How do you hold on to a protein surface that offers bare backbone, greasy side chains and charges, all side by side? Backbone wants hydrogen-bond partners, hydrocarbon wants cover, and a charge resists being taken out of water. That is the problem posed by our site on a LamB/YcsF family protein from Clostridia. The structures we will look at are computed, and so is every effect on binding; nothing here is measured.

Here is the target: MLYFQQVKKGSNMYSIDLNSDMGESFGAYKLGGDEEIIKYVTTANVAYGWHAGDPMVMDKVVRMAKERGVMVGAHPRYPDLLGFGRRKMVLSHDEVKNYVRYQIGALAAFTKSYGMKLQHVAPHGAMGNACQYDEDISTAICEAICEYDKDLIVYYCAGAVLGDIAESKGLRTASEIFVDRAYMDDLSLVNC

And here is the 63-residue minibinder we start from: GERRRRVERPDYTVDITVTDDTLLIEVRPRDSPEPPTAELPRAALGPGAPLHIAVRKEPAARR

The predicted pose of the binder on its target:
Amino acid sequence: MLYFQQVKKGSNMYSIDLNSDMGESFGAYKLGGDEEIIKYVTTANVAYGWHAGDPMVMDKVVRMAKERGVMVGAHPRYPDLLGFGRRKMVLSHDEVKNYVRYQIGALAAFTKSYGMKLQHVAPHGAMGNACQYDEDISTAICEAICEYDKDLIVYYCAGAVLGDIAESKGLRTASEIFVDRAYMDDLSLVNC
Amino acid sequence: GERRRRVERPDYTVDITVTDDTLLIEVRPRDSPEPPTAELPRAALGPGAPLHIAVRKEPAARR
Repeated sequence: MLYFQQVKKGSNMYSIDLNSDMGESFGAYKLGGDEEIIKYVTTANVAYGWHAGDPMVMDKVVRMAKERGVMVGAHPRYPDLLGFGRRKMVLSHDEVKNYVRYQIGALAAFTKSYGMKLQHVAPHGAMGNACQYDEDISTAICEAICEYDKDLIVYYCAGAVLGDIAESKGLRTASEIFVDRAYMDDLSLVNC
Repeated sequence: GERRRRVERPDYTVDITVTDDTLLIEVRPRDSPEPPTAELPRAALGPGAPLHIAVRKEPAARR
């Protein structure tokens, strides 16, 4: 079948990235369906042993992404393994900045090994929720990105202050819309 | 059945249409006649499938 996904660029002002979380298996546990999902997406958020995933899964998923021309990005979360990064935590500006740097670096080692460059950074979980309204956390994230690679695209939940802050620092941005959540809230796509 | 939703933003709208067979995503900038689109099988929305889109703003064209 040649129709697993088709992305047509009609305008040169906006592009569509089809994105999913991937690489969340670890050890003996299988989570998600990476081999199937990768057929539908153009970009992937790959876990890196922080909230999920492990180095063996990382190697496999990054290799699959390379083989299919799928771009790879980091999806930073708070360091909350047992909560999958979903519980609110109080971190300082410097902690957020360094934790994001750490997570980018962990994944970048794998993409670089395959001759790939990270495409994006997409804060997720409770960190992603905080980026909707918290300017200091959003600034720390953007600083980490700017200091690492200003070509990284910042994925942000539509309406979040992270988007404005990233743009004010000259970073490229993409506004996220969670399609699976469209079924839950009268297709209200604001909440991440 | 067919379900259609529209997300309004200042610079563009996003239309998401789900039918029995397909998922169609259209991003319509206010000043562009050709919207970027993505079309996928409905199976991409299977239970627990973590699919989302990112509407990426392109830099102005360079000369």

The binder's fifth strand lies between two target strands, hydrogen bonding to the stretch around target D17 on one side and target I177 on the other. Each round edits the binder and compares the result with the template, the best design so far.

We begin with H52I+K57P, both in that fifth strand. H52 hydrogen bonds to target N19 and rests against target F178, while K57 touches target Y14 and pairs its backbone with target T173. The sequence containing these edits is predicted to bind far more loosely, and it yields no reliable complex. The edits arrive together, but I suspect the proline, which has no backbone NH to offer a neighboring strand.

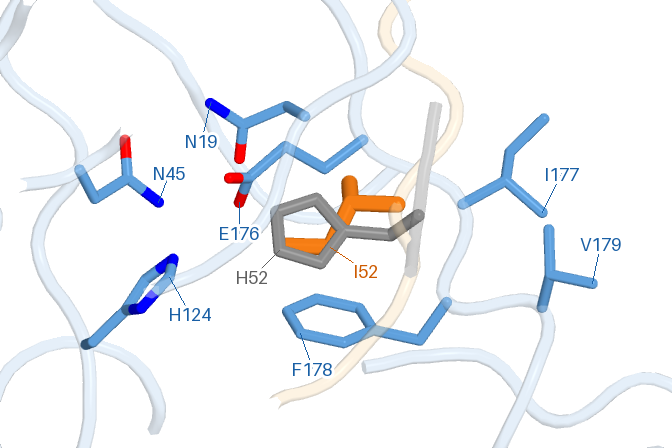
H52I near target N19, E176 and F178, with the old side chain in gray, the new one in orange and target residues in blue. Only one of the repeated predictions is pictured each time, with dashes for its possible hydrogen bonds; some don't hold up in repeat predictions, and the text doesn't count them.

Next comes V18I, in the second strand, where the valine leans on target Y183. What happens to predicted binding? It stays about where it was, and we keep the template. The isoleucine touches target M184 instead, so one hydrophobic contact seems simply to replace another.

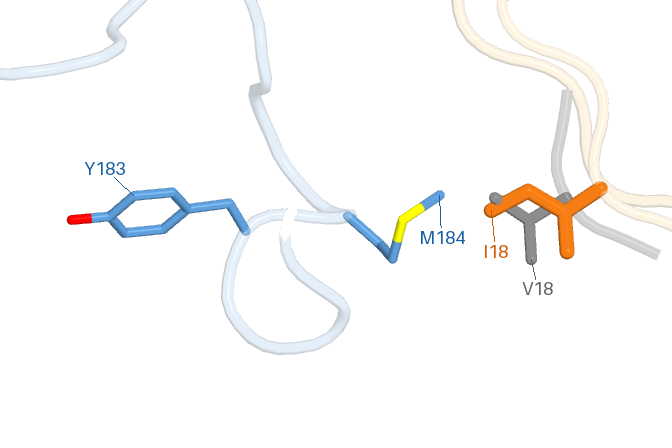
V18I beside target Y183 and M184.

Now take L40T+I53P. L40, in the fourth strand, lies against target Q5, L18 and Y40; I53 pairs its backbone with target I177 and covers target V179. After these edits, the binder shows a large loss in predicted affinity, with no trustworthy placement on the target. Proline in the middle of the paired strand probably disrupts its hydrogen bonds, though this round cannot separate the two edits.

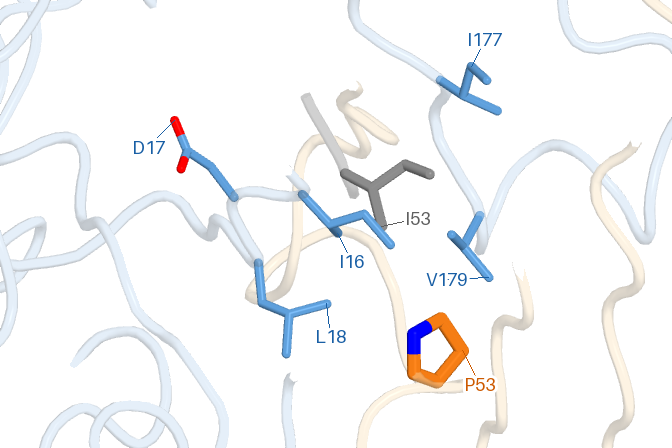
I53P, overlaid on the template's pose, among target L18, I177 and V179.

Our next variant is P50Q+L51S+K57P. The backbones of P50, L51 and K57 hydrogen bond to target S20, V179 and T173, respectively. The computed verdict is strongly destabilizing for binding, and the complex is too uncertain to read. K57P is again a plausible cause, but changes at the strand's other end could also contribute.

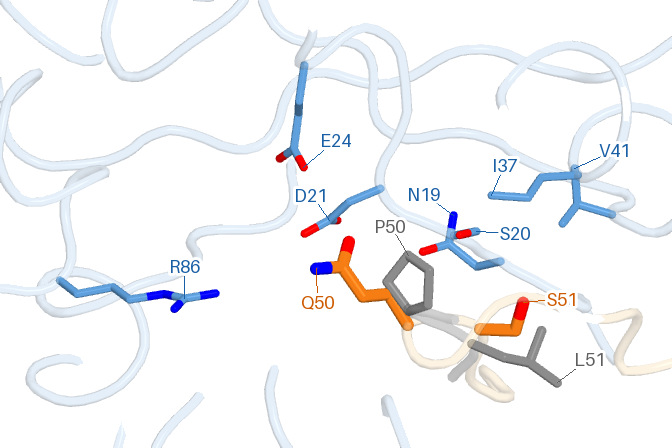
P50Q and L51S near target N19, S20, D21 and V41.

A43L enlarges a loop alanine that only grazes target Y40. The sequence containing it is expected to bind much more loosely, and no dependable pose emerges. Perhaps leucine crowds the loop, but so faint an original contact does not explain so large an effect.

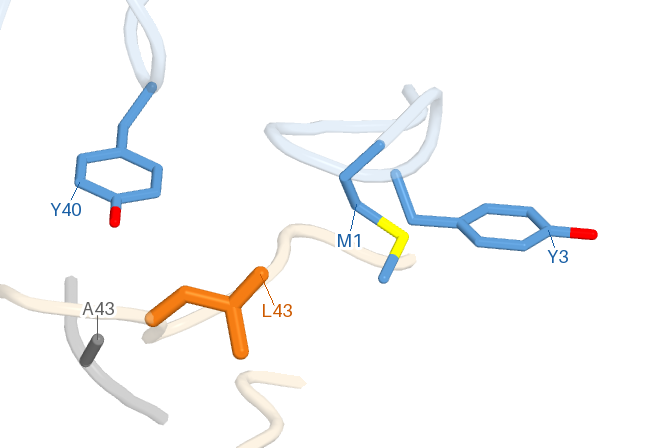
A43L, overlaid on the template's pose, near target M1, Y3 and Y40.

Consider R56L. This fifth-strand arginine touches target S15, I153 and A174 and forms a salt bridge with target D17, but it also sits near the like charge of target R172. With the edit, predicted binding goes down. Leucine keeps the backbone bond to target S15 and the contacts with target I153 and A174, but the salt bridge disappears and the binder shifts. The attraction is apparently worth more than relief from the repulsion.

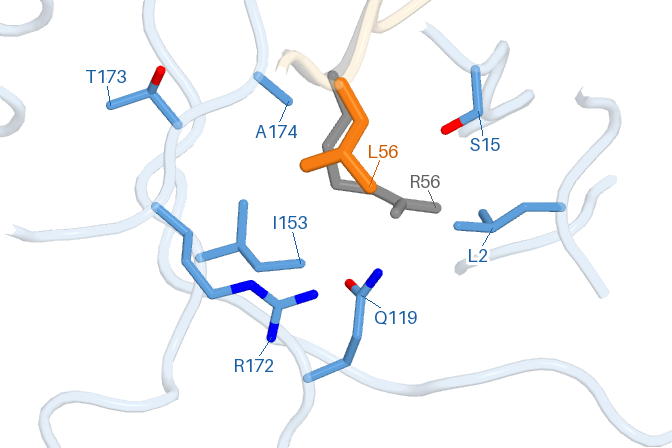
R56L among target S15, I153, R172 and A174.

We turn to A38V, in the fourth strand, where alanine fits against target I16 and L18. After this edit, modelled affinity falls far below the template's. Valine loses both contacts and merely brushes target Q5, while binder P29 leaves target Y14 for target V7 and K9. I infer that there is room for a methyl group here and little more.

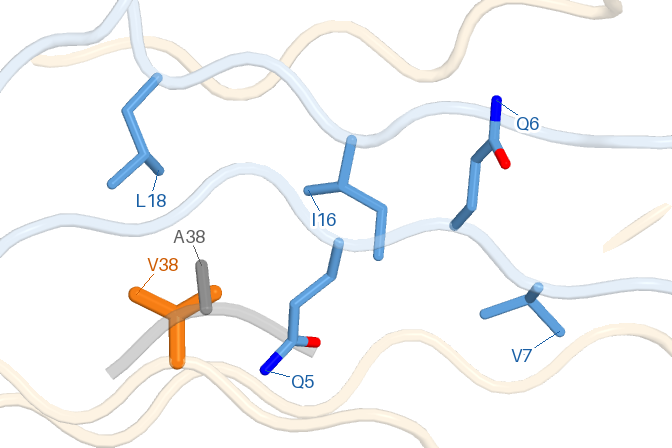
A38V with target Q5, I16 and L18.

In the third strand we have V27F, at a valine that touches target I16. The computed verdict is destabilizing for binding. The ring reaches both target Y14 and I16, yet binder P36 loses target I16 and binder A38 loses target L18. The larger side chain seems to gain its contact at its neighbors' expense.

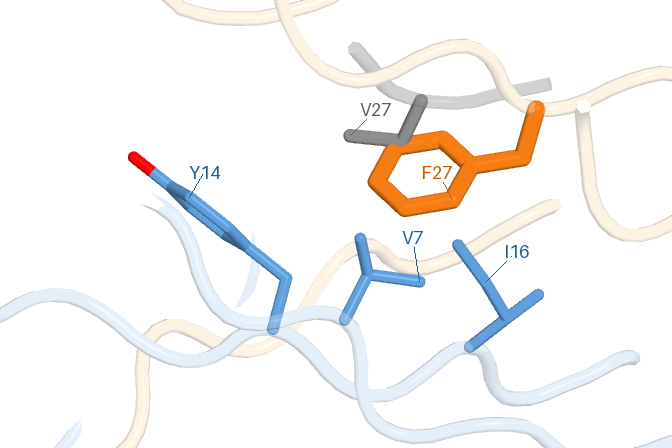
V27F beside target V7, Y14 and I16.

I53E returns us to the isoleucine that pairs with target I177 and covers target V179. The sequence containing it is predicted to bind far more loosely, without any convincing pose. Glutamate can still make backbone hydrogen bonds, so the likely trouble is a charge placed among hydrophobic side chains.

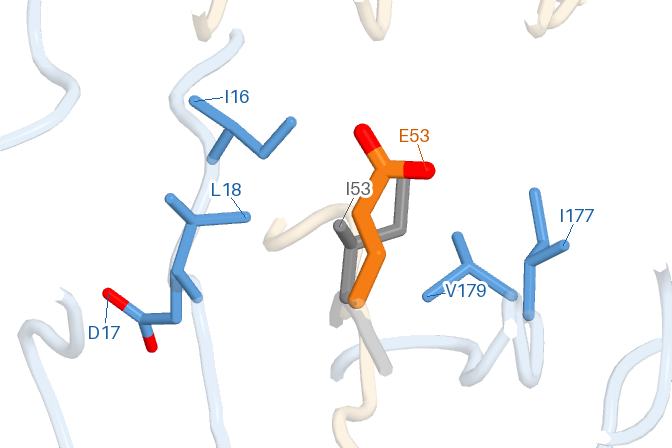
I53E among target I16, L18, I177 and V179.

Now E34D+P36V+V55I. E34, in a loop, touches target G10 and bonds through its backbone to target S11. P36, in the fourth strand, contacts target Y14 and I16, and V55 touches target Y14 while pairing with target S175. Predicted binding goes up, and this becomes the template. D34 now touches target K9, V36 meets target Q6, N12 and I16, and I55 keeps the valine's partners. Valine may suit a strand better than proline does, but no edit can claim the gain alone.

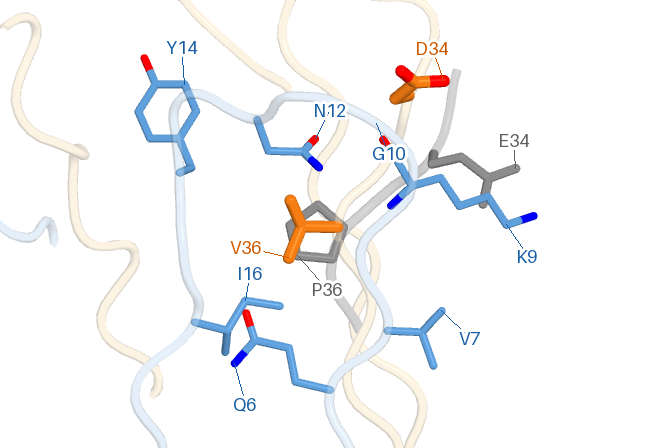
P36V and E34D near target Q6, K9, N12 and I16.

On that template we try R4E+A38E+A54E. R4 just skims target L187, A38 now lies against target F4 and I16, and A54 touches target Y155 while pairing with target D17. After these edits, expected affinity drops steeply, and the binder finds no reliable position. One glutamate lands in a tight hydrophobic spot and another beside target D17, a like charge; either could be responsible.

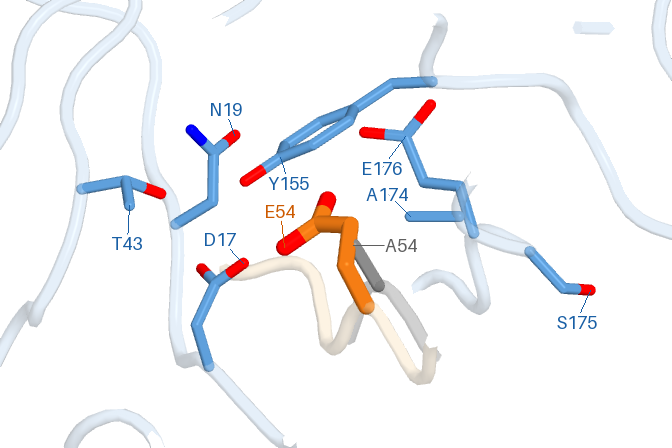
A54E near target D17, Y155 and E176.

Next is A49S+I53M. A49, in a loop, is in marginal contact with target I37, and I53 still sits at target I177 and V179. The modelled verdict is strongly destabilizing for binding. S49 hydrogen bonds to the backbone of target D21. M53 keeps the strand pairing but trades target V179 for target I16 and I177, and binder I55 loses target Y14. Shape may matter at 53 as well as greasiness, though the serine could share the blame.

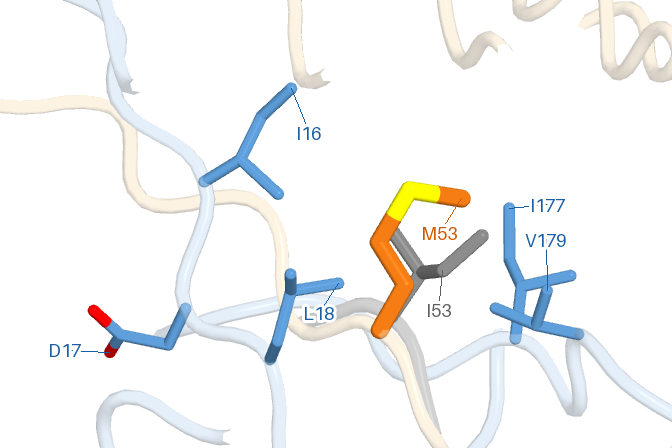
I53M among target I16, I177 and V179.

With R4W+T37E+L51Q, we change the arginine that skims target L187 and two residues whose backbones pair with target V7 and V179, respectively. This sequence is predicted to bind more loosely. W4 finds no lasting partner, E37 keeps its backbone bond, and Q51 adds one to target D180, while binder V7 loses target L189. Glutamine may be too polar for its surroundings, but these contacts do not single out a cause.

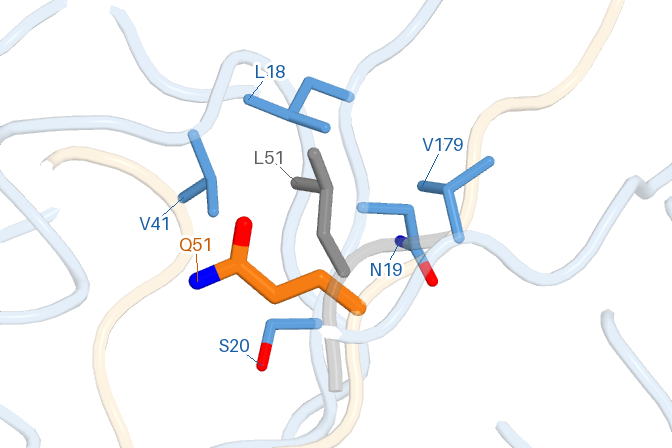
L51Q near target L18, V41 and V179.

Here is L40T by itself, replacing a leucine that in this template touches target F4 and L18. What happens to computed binding is that it rises, so we carry the edit forward. Threonine retains target L18 and hydrogen bonds to the backbone of target Y40; binder A43 and L45 gain contacts with target Y40 and V179, respectively. Having both a methyl and a hydroxyl probably suits this mixed spot. It also points to the proline as the trouble in L40T+I53P, although the template differed then.

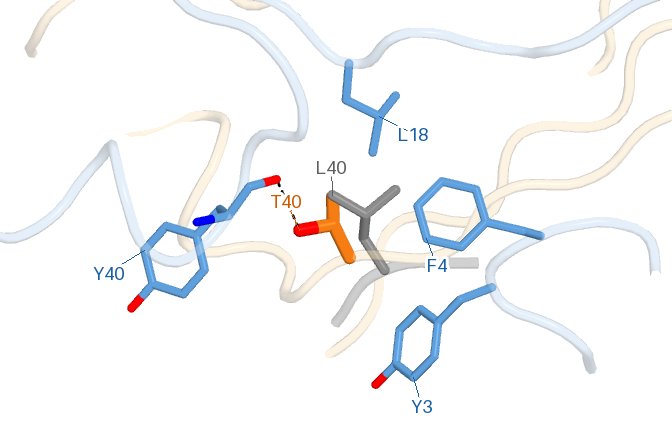
L40T with target F4, L18 and Y40.

Now R9F+H52I. R9, in the first strand, makes only glancing contact with target A158, I177 and N191, while H52 hydrogen bonds to target N19 and touches target F178. After these edits, the binder shows a gain in predicted affinity and becomes our template. F9 settles against target A158 and I177. I52 gives up the side-chain hydrogen bond but keeps the backbone one, and lies against target N19, E176 and F178. Better hydrophobic cover is a reasonable explanation, with the credit undivided. Since isoleucine is tolerated here, K57P looks still more suspect in our opening round.

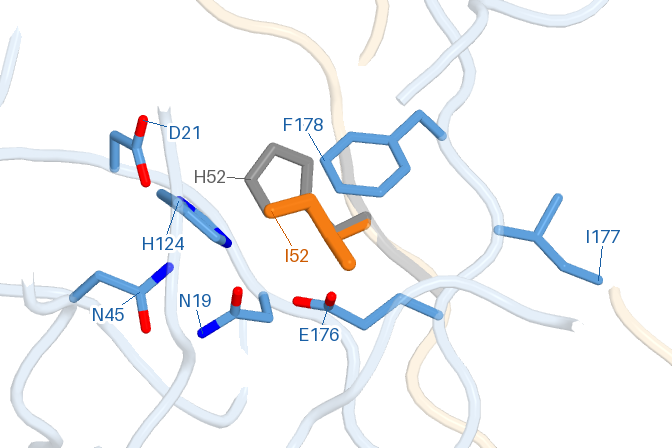
H52I among target N19, E176 and F178.

Then we have Y12V+G46N+I52F. Y12, in the second strand, rests on target Y14; G46, in a loop, grazes target R181; and I52 contacts target N19, E176 and F178. The computed verdict is destabilizing for binding, so the template stands. V12 still touches target Y14, N46 brushes target E36, and F52 adds target H124, but binder R5 loses its hold on target Y183 and L189. That distant loss may outweigh the local gain, though we cannot assign it to one edit.

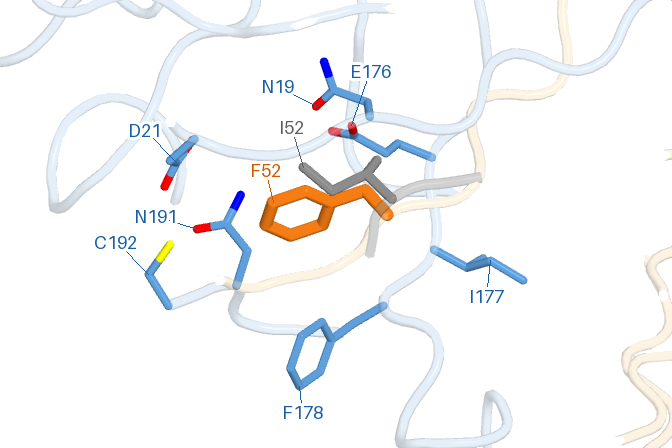
I52F near target N19, E176 and F178.

The best design therefore carries R9F+E34D+P36V+L40T+H52I+V55I. It is predicted to bind far more tightly than the starting design, with a confidently modelled interface.

Its sequence is: GERRRRVEFPDYTVDITVTDDTLLIEVRPRDSPDPVTAETPRAALGPGAPLIIAIRKEPAARR

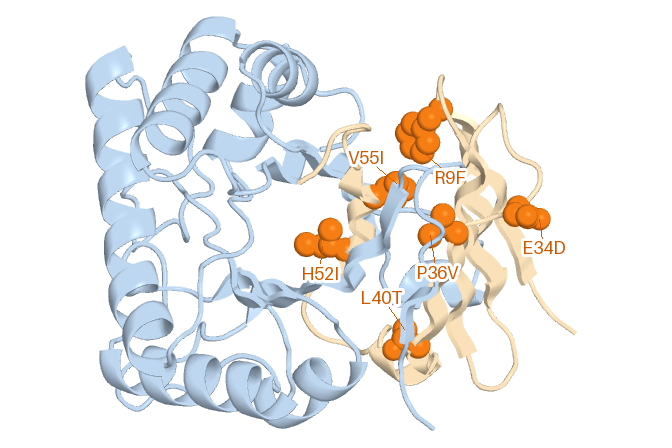
The whole final complex, with the target in pale blue, the binder in pale orange and side chains that differ from the start as orange spheres.

So what does this target want? Above all, the predictions favor an unbroken strand through binder positions 51 to 57, paired with target strands on both sides. Along it, they favor isoleucine at 53 against target V179 and arginine at 56 for target D17. Isoleucines at 52 and 55 and phenylalanine at 9 cover hydrophobic surface, though each is favored only as part of a group.

Around target I16 and L18, the predictions favor compact side chains: valine at binder position 27, alanine at 38, and threonine at 40, where it can also bond to target backbone. They argue against proline within the fifth strand, charge at 53, and extra bulk at 27, 38 or 43. Here an added contact seems to help only when the neighboring residues can keep their fit.